# Minibinder design against a bacterial DUF3764 domain-containing protein

Target sequence: MKIIASIKLTKGYEHWKSAIESEHHKKTREDFGIFSLEFGYQEESGRVFIVEEMESAVSGNQFLAKNPDYVDEDGVDPSSLQVIVLKS

Starting binder sequence: VTRREIEQIRGLILELLDKVAAKHGKGLADRLRKEFDAKLAKVTSEQELADVFIAFFVIYQRLKAQ

All structures and binding effects described here were predicted by computation rather than measured.

## Round 1: I9Y, Q61Y and R62S

In the starting binder, I9 on helix 1 lay against target V58 and N61. On helix 3, Q61 hydrogen-bonded to the backbone of target P68 and touched V71 and P78, while binder R62 grazed target S79.

Together, the substitutions were predicted to be severely damaging, leaving the starting design as the incumbent. The variant could not be placed reliably on the target, so no contact or individual substitution could be blamed.

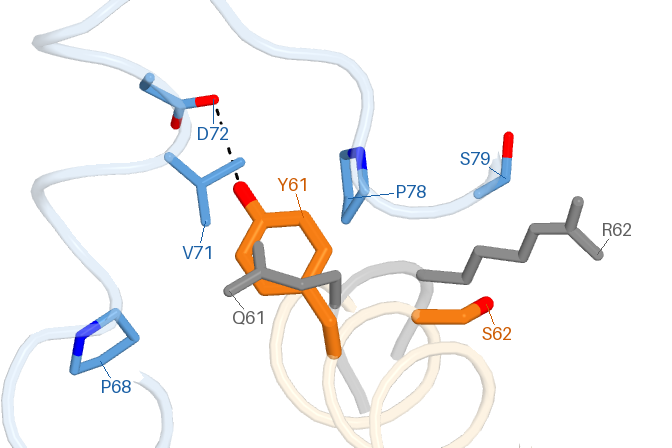
Q61Y and R62S near target P68, V71, D72, P78 and S79, with old side chains gray, new ones orange and target residues blue. Here and below, any dashes link polar atoms that lie close in one sampled model; a bond that most other predictions lack is treated as absent in the text.

## Round 2: F53Y

This substitution added a hydroxyl to binder F53, a helix 3 residue resting against target N61, L64 and A65. It was predicted to be strongly deleterious and was discarded.

Y53 hydrogen-bonded to the backbone of target N61 but lost L64 and A65. Binder L12 also lost target A65, and binder F57 lost target V71. Accommodating the hydroxyl probably shifted the ring and disturbed the surrounding nonpolar packing.

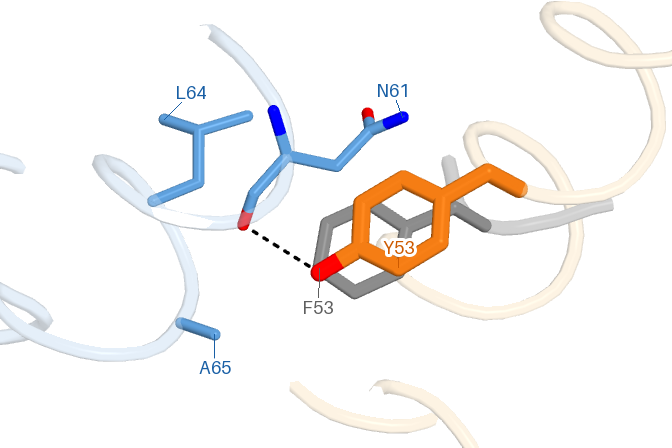
F53Y with target N61, L64 and A65.

## Round 3: E46Q

Binder E46, on helix 3, only brushed target M1, A57 and V85. Exchanging its carboxylate for an amide was predicted to be neutral, and the incumbent stayed.

Q46 sat more closely against target M1 and A57, but the added contact apparently mattered little on its own.

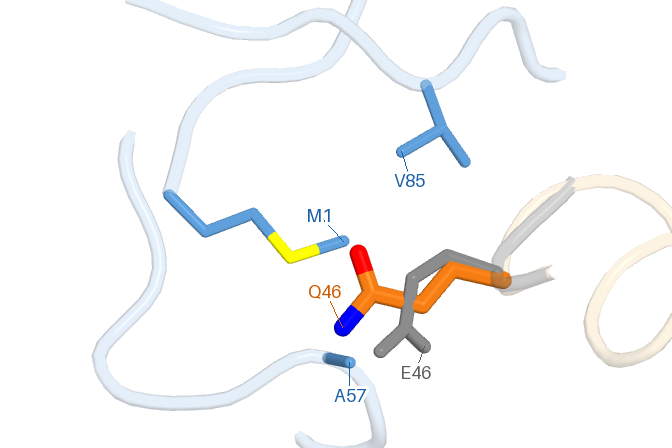
E46Q with target M1, A57 and V85.

## Round 4: E5D, Q8R and I54A

Binder E5 and Q8, on helix 1, both touched target V58, while I54 on helix 3 met target L81 and V83. The combination was predicted to be highly damaging and was dropped.

D5 and R8 still reached target V58, whereas A54 merely grazed target L81. Lost hydrophobic packing was a plausible cause, although I54A was not tested alone.

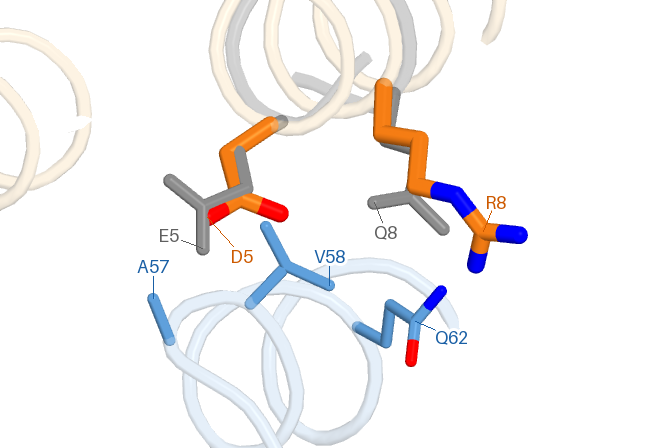
Q8R and E5D beside target A57, V58 and Q62.

## Round 5: E5Y, E15Q and F53L

Binder E5 touched target V58, E15 formed a salt bridge with target K66, and F53 covered target N61, L64 and A65. Replacing all three was predicted to be severely deleterious, so the incumbent stood.

No dependable binding arrangement emerged. Removing the charge at 15 or the aromatic ring at 53 might have contributed, as might the added bulk at 5.

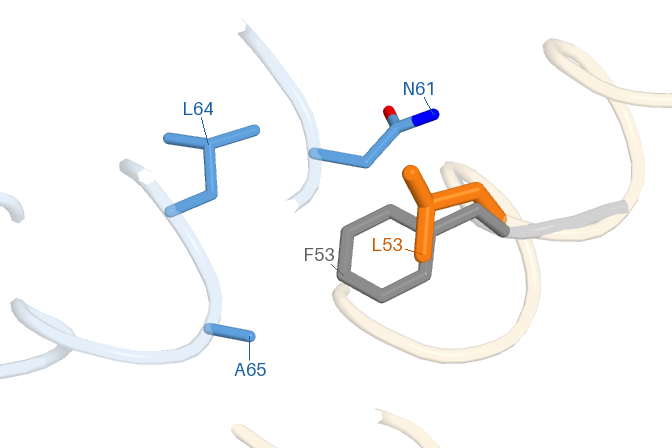
F53L overlaid on the earlier design's pose, with target N61, L64 and A65.

## Round 6: E46Q, Q61H and R62K

Binder E46 skimmed target M1, A57 and V85, and R62 skimmed target S79. Binder Q61 bonded to the target's P68 backbone and touched V71 and P78. This set was predicted to be damaging and was not kept.

Q46 met target M1 and A57, while K62 had no stable partner. H61 touched target P68, V71 and P78 without the hydrogen bond. Nearby, binder F57 traded target V71 for P78 and L81, and binder K64 lost target P68 and its salt bridge to D69. These rearrangements may explain the decline.

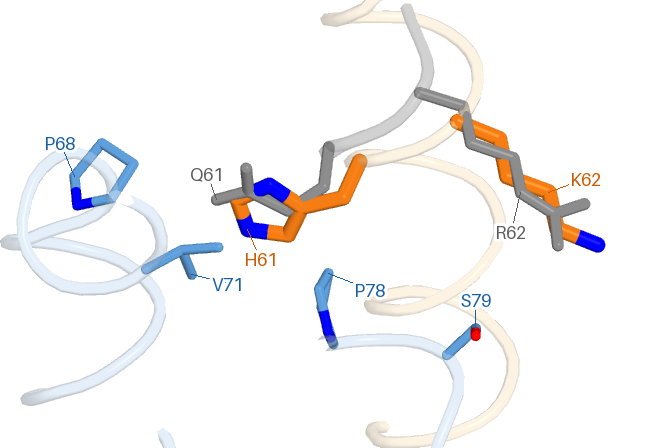
Q61H and R62K with target P68, V71, P78 and S79.

## Round 7: I54F

Binder I54 nestled against target L81 and V83. An aromatic ring in its place was predicted to be strongly deleterious, and isoleucine was retained.

F54 kept both partners and added target L64, so the contacts did not explain the result. The ring may have fitted the space poorly despite touching more of the target.

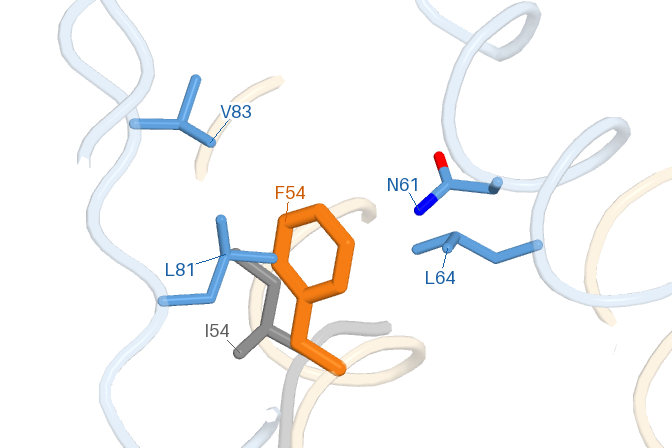
I54F among target N61, L64, L81 and V83.

## Round 8: Q8M, L16I and F53W

Binder Q8 touched target V58, L16 touched target A65, and F53 lay across target N61, L64 and A65. The trio was predicted to be highly damaging and went no further.

M8 and I16 preserved their predecessors' contacts, but W53 lost target L64, as Y53 had. That parallel suggested a poor fit for the larger ring, without isolating it as the cause.

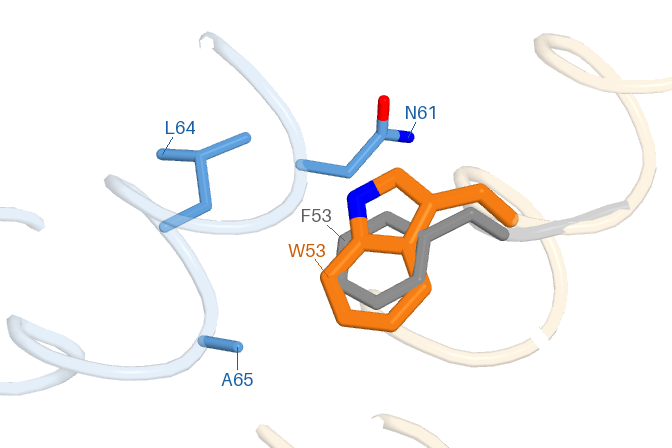
F53W with target N61, L64 and A65.

## Round 9: L12Y

On helix 1, binder L12 leaned against target N61, Q62 and A65. Tyrosine here was predicted to be deleterious, leaving the incumbent unchanged.

Y12 held target Q62 and A65 but gave up N61. Its long, flat side chain probably followed the target helix less closely than branched leucine did.

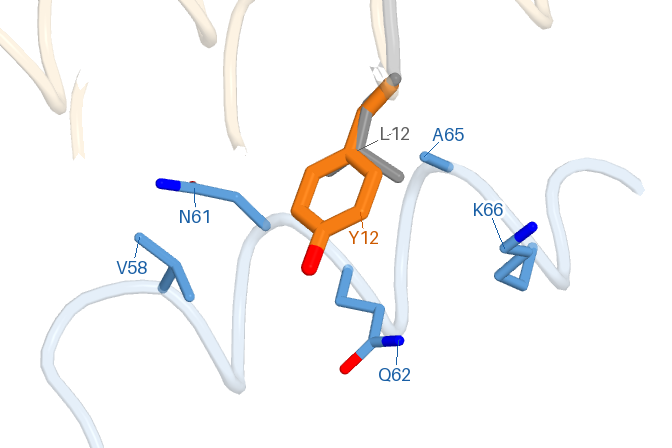
L12Y beside target V58, N61, Q62, A65 and K66.

## Round 10: E5A, Q47M and L49V

Binder E5 touched target V58. On helix 3, Q47 hydrogen-bonded to the backbone of target strand residues V83 and V85, while L49 had no consistent partner. The substitutions were predicted to be tolerated, but brought no gain and were not adopted.

A5 grazed target V58, M47 touched target V85 without the hydrogen bonds, and V49 stayed unengaged. Binder F53 lost target L64, among other losses, while binder F57 and V58 gained target P68 and P78, respectively. Gains and losses may have balanced.

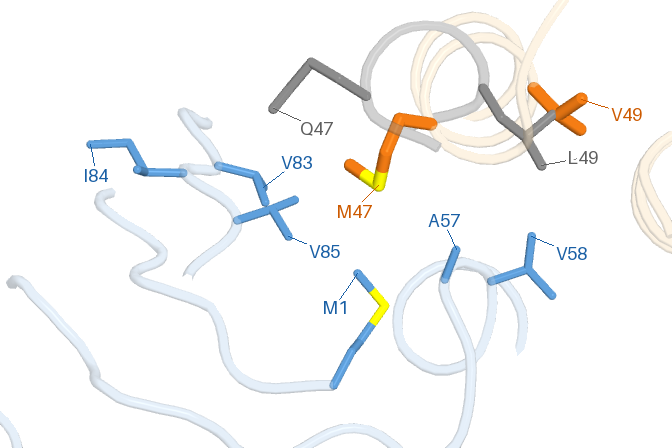
Q47M and L49V with target M1, A57, V58, V83, I84 and V85.

## Round 11: L16Y, Q47A and L49F

Binder L16 rested on target A65, Q47 bonded to the target backbone at V83 and V85, and L49 lacked a lasting contact. This variant was predicted to be severely damaging and was set aside.

Its placement on the target was uncertain. Because the previous round had tolerated losing the Q47 hydrogen bonds, crowding by the new rings or lost packing at 47 seemed likelier explanations.

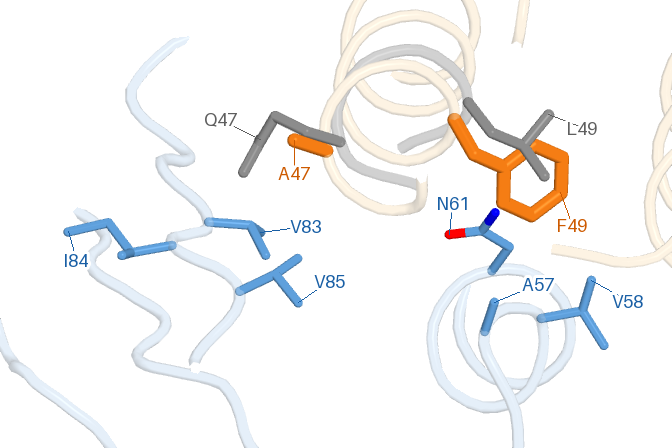
Q47A and L49F with target A57, V58, N61, V83, I84 and V85.

## Round 12: E46Q, Q61I and K64R

Binder E46 brushed target M1, A57 and V85, and Q61 bonded to the target's P68 backbone while touching V71 and P78. Binder K64 touched target P68 and formed a salt bridge with D69. The combination was predicted to be advantageous and became the incumbent.

Q46 now hydrogen-bonded to the backbone of target A57 and contacted M1, S56 and V85. I61 lay against target P68 and V71, and R64 preserved the lysine's interactions. Binder E5 gained a hydrogen bond to target S56, and L49 reached target A57.

Isoleucine plausibly suited the nonpolar proline and valine surface. Since E46Q alone had been neutral, the gain probably required at least one of the other substitutions, though neither was isolated.

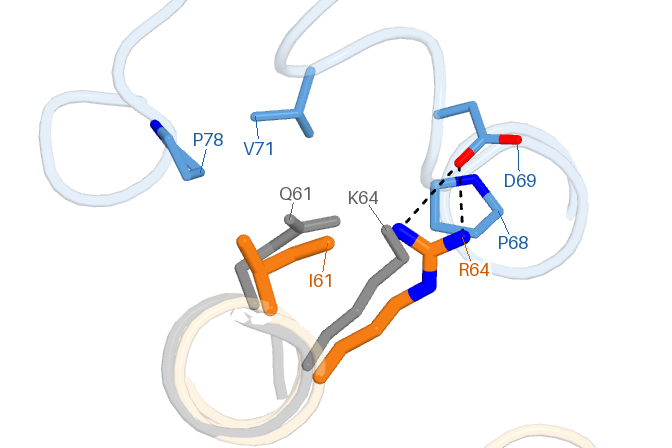
Q61I and K64R with target P68, D69, V71 and P78.

## Round 13: E5D, L49I and F57L

In the new incumbent, E5 bonded to target S56 and touched V58, L49 met target A57, and F57 spanned target L64 and V71. These substitutions were predicted to be strongly deleterious and were rejected.

D5 scarcely reached its partners, I49 kept target A57, and L57 retained only target L64. Binder F53 lost target L64, while I61 moved from target P68 and V71 to P78. The F57 ring may have supported its neighbors' packing, though shortening E5 could also have mattered.

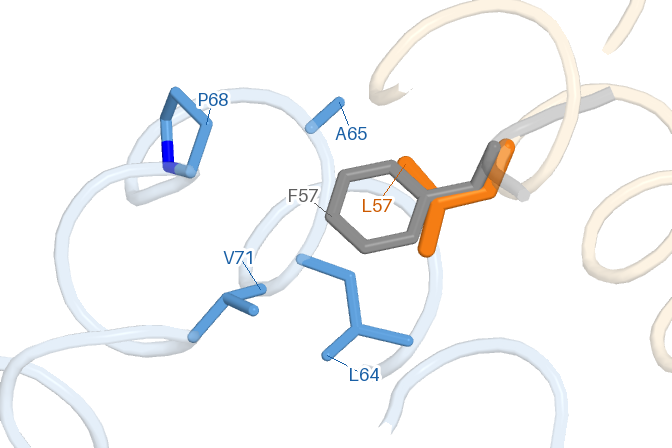
F57L with target L64, A65, P68 and V71.

## Round 14: D51N

Binder D51, on helix 3, made only glancing contact with target V83. Asparagine was predicted to be neutral and was not carried forward.

N51 was just as marginal, suggesting that the charge at this position contributed little.

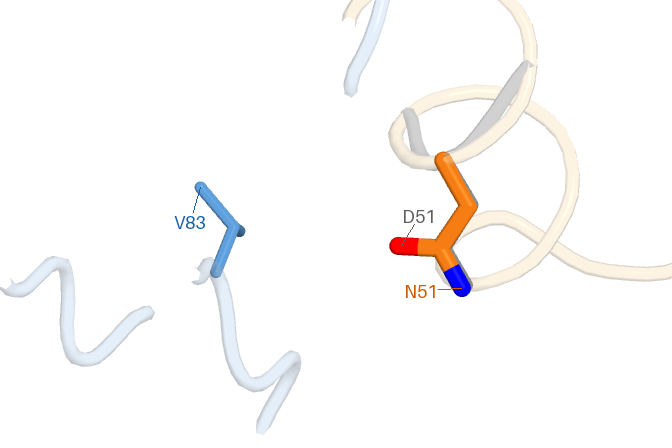
D51N beside target V83.

## Round 15: I9T

Binder I9 sat against target V58 and N61. The smaller, polar threonine was predicted to be beneficial, and this variant took over as the incumbent.

T9 exchanged that packing for a hydrogen bond to target N61. Threonine keeps isoleucine's β-branching while adding a hydroxyl, which probably made it a better partner for the polar asparagine.

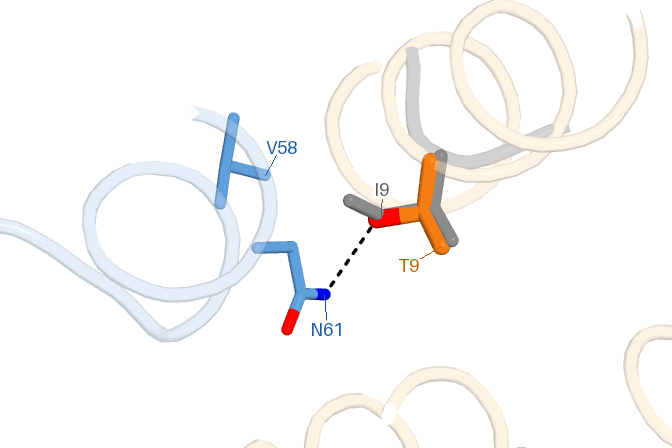
I9T with target V58 and N61.

## Round 16: F36Y, A38G and I61M

Binder F36 and A38, on helix 2, had no persistent target contacts, whereas I61 touched target P68 and V71. The set was predicted to be tolerated, without displacing the incumbent.

Y36 and G38 stayed out of the interface, and M61 kept the isoleucine's partners. Methionine apparently supplied a comparable nonpolar surface.

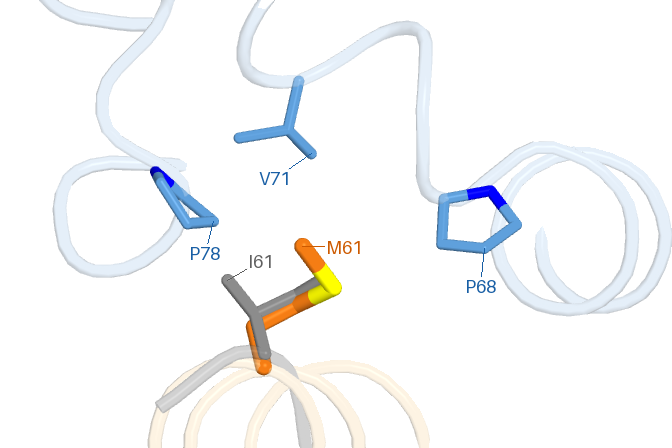
I61M with target P68, V71 and P78.

## The final design

The best design came from round 15 and carried I9T, E46Q, Q61I and K64R. Together these were predicted to be highly advantageous relative to the start, and the interface was modelled with confidence.

Final binder sequence: VTRREIEQTRGLILELLDKVAAKHGKGLADRLRKEFDAKLAKVTSQQELADVFIAFFVIYIRLRAQ

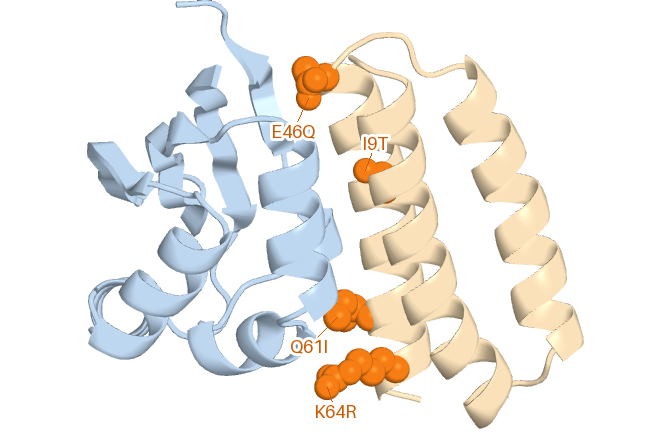
The final complex, with the target pale blue, the binder pale orange and side chains that differ from the start as orange spheres.

## What this target wants from a binder

The predictions favored a closely fitted hydrophobic core on binder helix 3: F53 against target N61, L64 and A65, I54 against target L81 and V83, and F57 against target L64 and V71. On helix 1, they preferred leucine to tyrosine at 12, and a small hydrogen-bonding threonine at 9 facing target N61. Binder L16 and the salt bridge from E15 to target K66 were retained, but, like F57, were varied only in combinations.

Around the core, the predictions favored an amide at 46 for the target's A57 backbone, a nonpolar side chain at 61 for target P68 and V71, and a positive charge at 64 for target D69, supported as a set. Binder position 51 appeared permissive, and 5, 47 and 49 tolerated one joint change.

The clearest substitutions to avoid were F53Y, I54F and, less severely, L12Y. Combinations that shrank binder 53, 54 or 57, or placed tryptophan at 53, were also predicted to be strongly damaging. In this core, the predictions favored preserving side-chain shape over adding bulk or a hydrogen bond.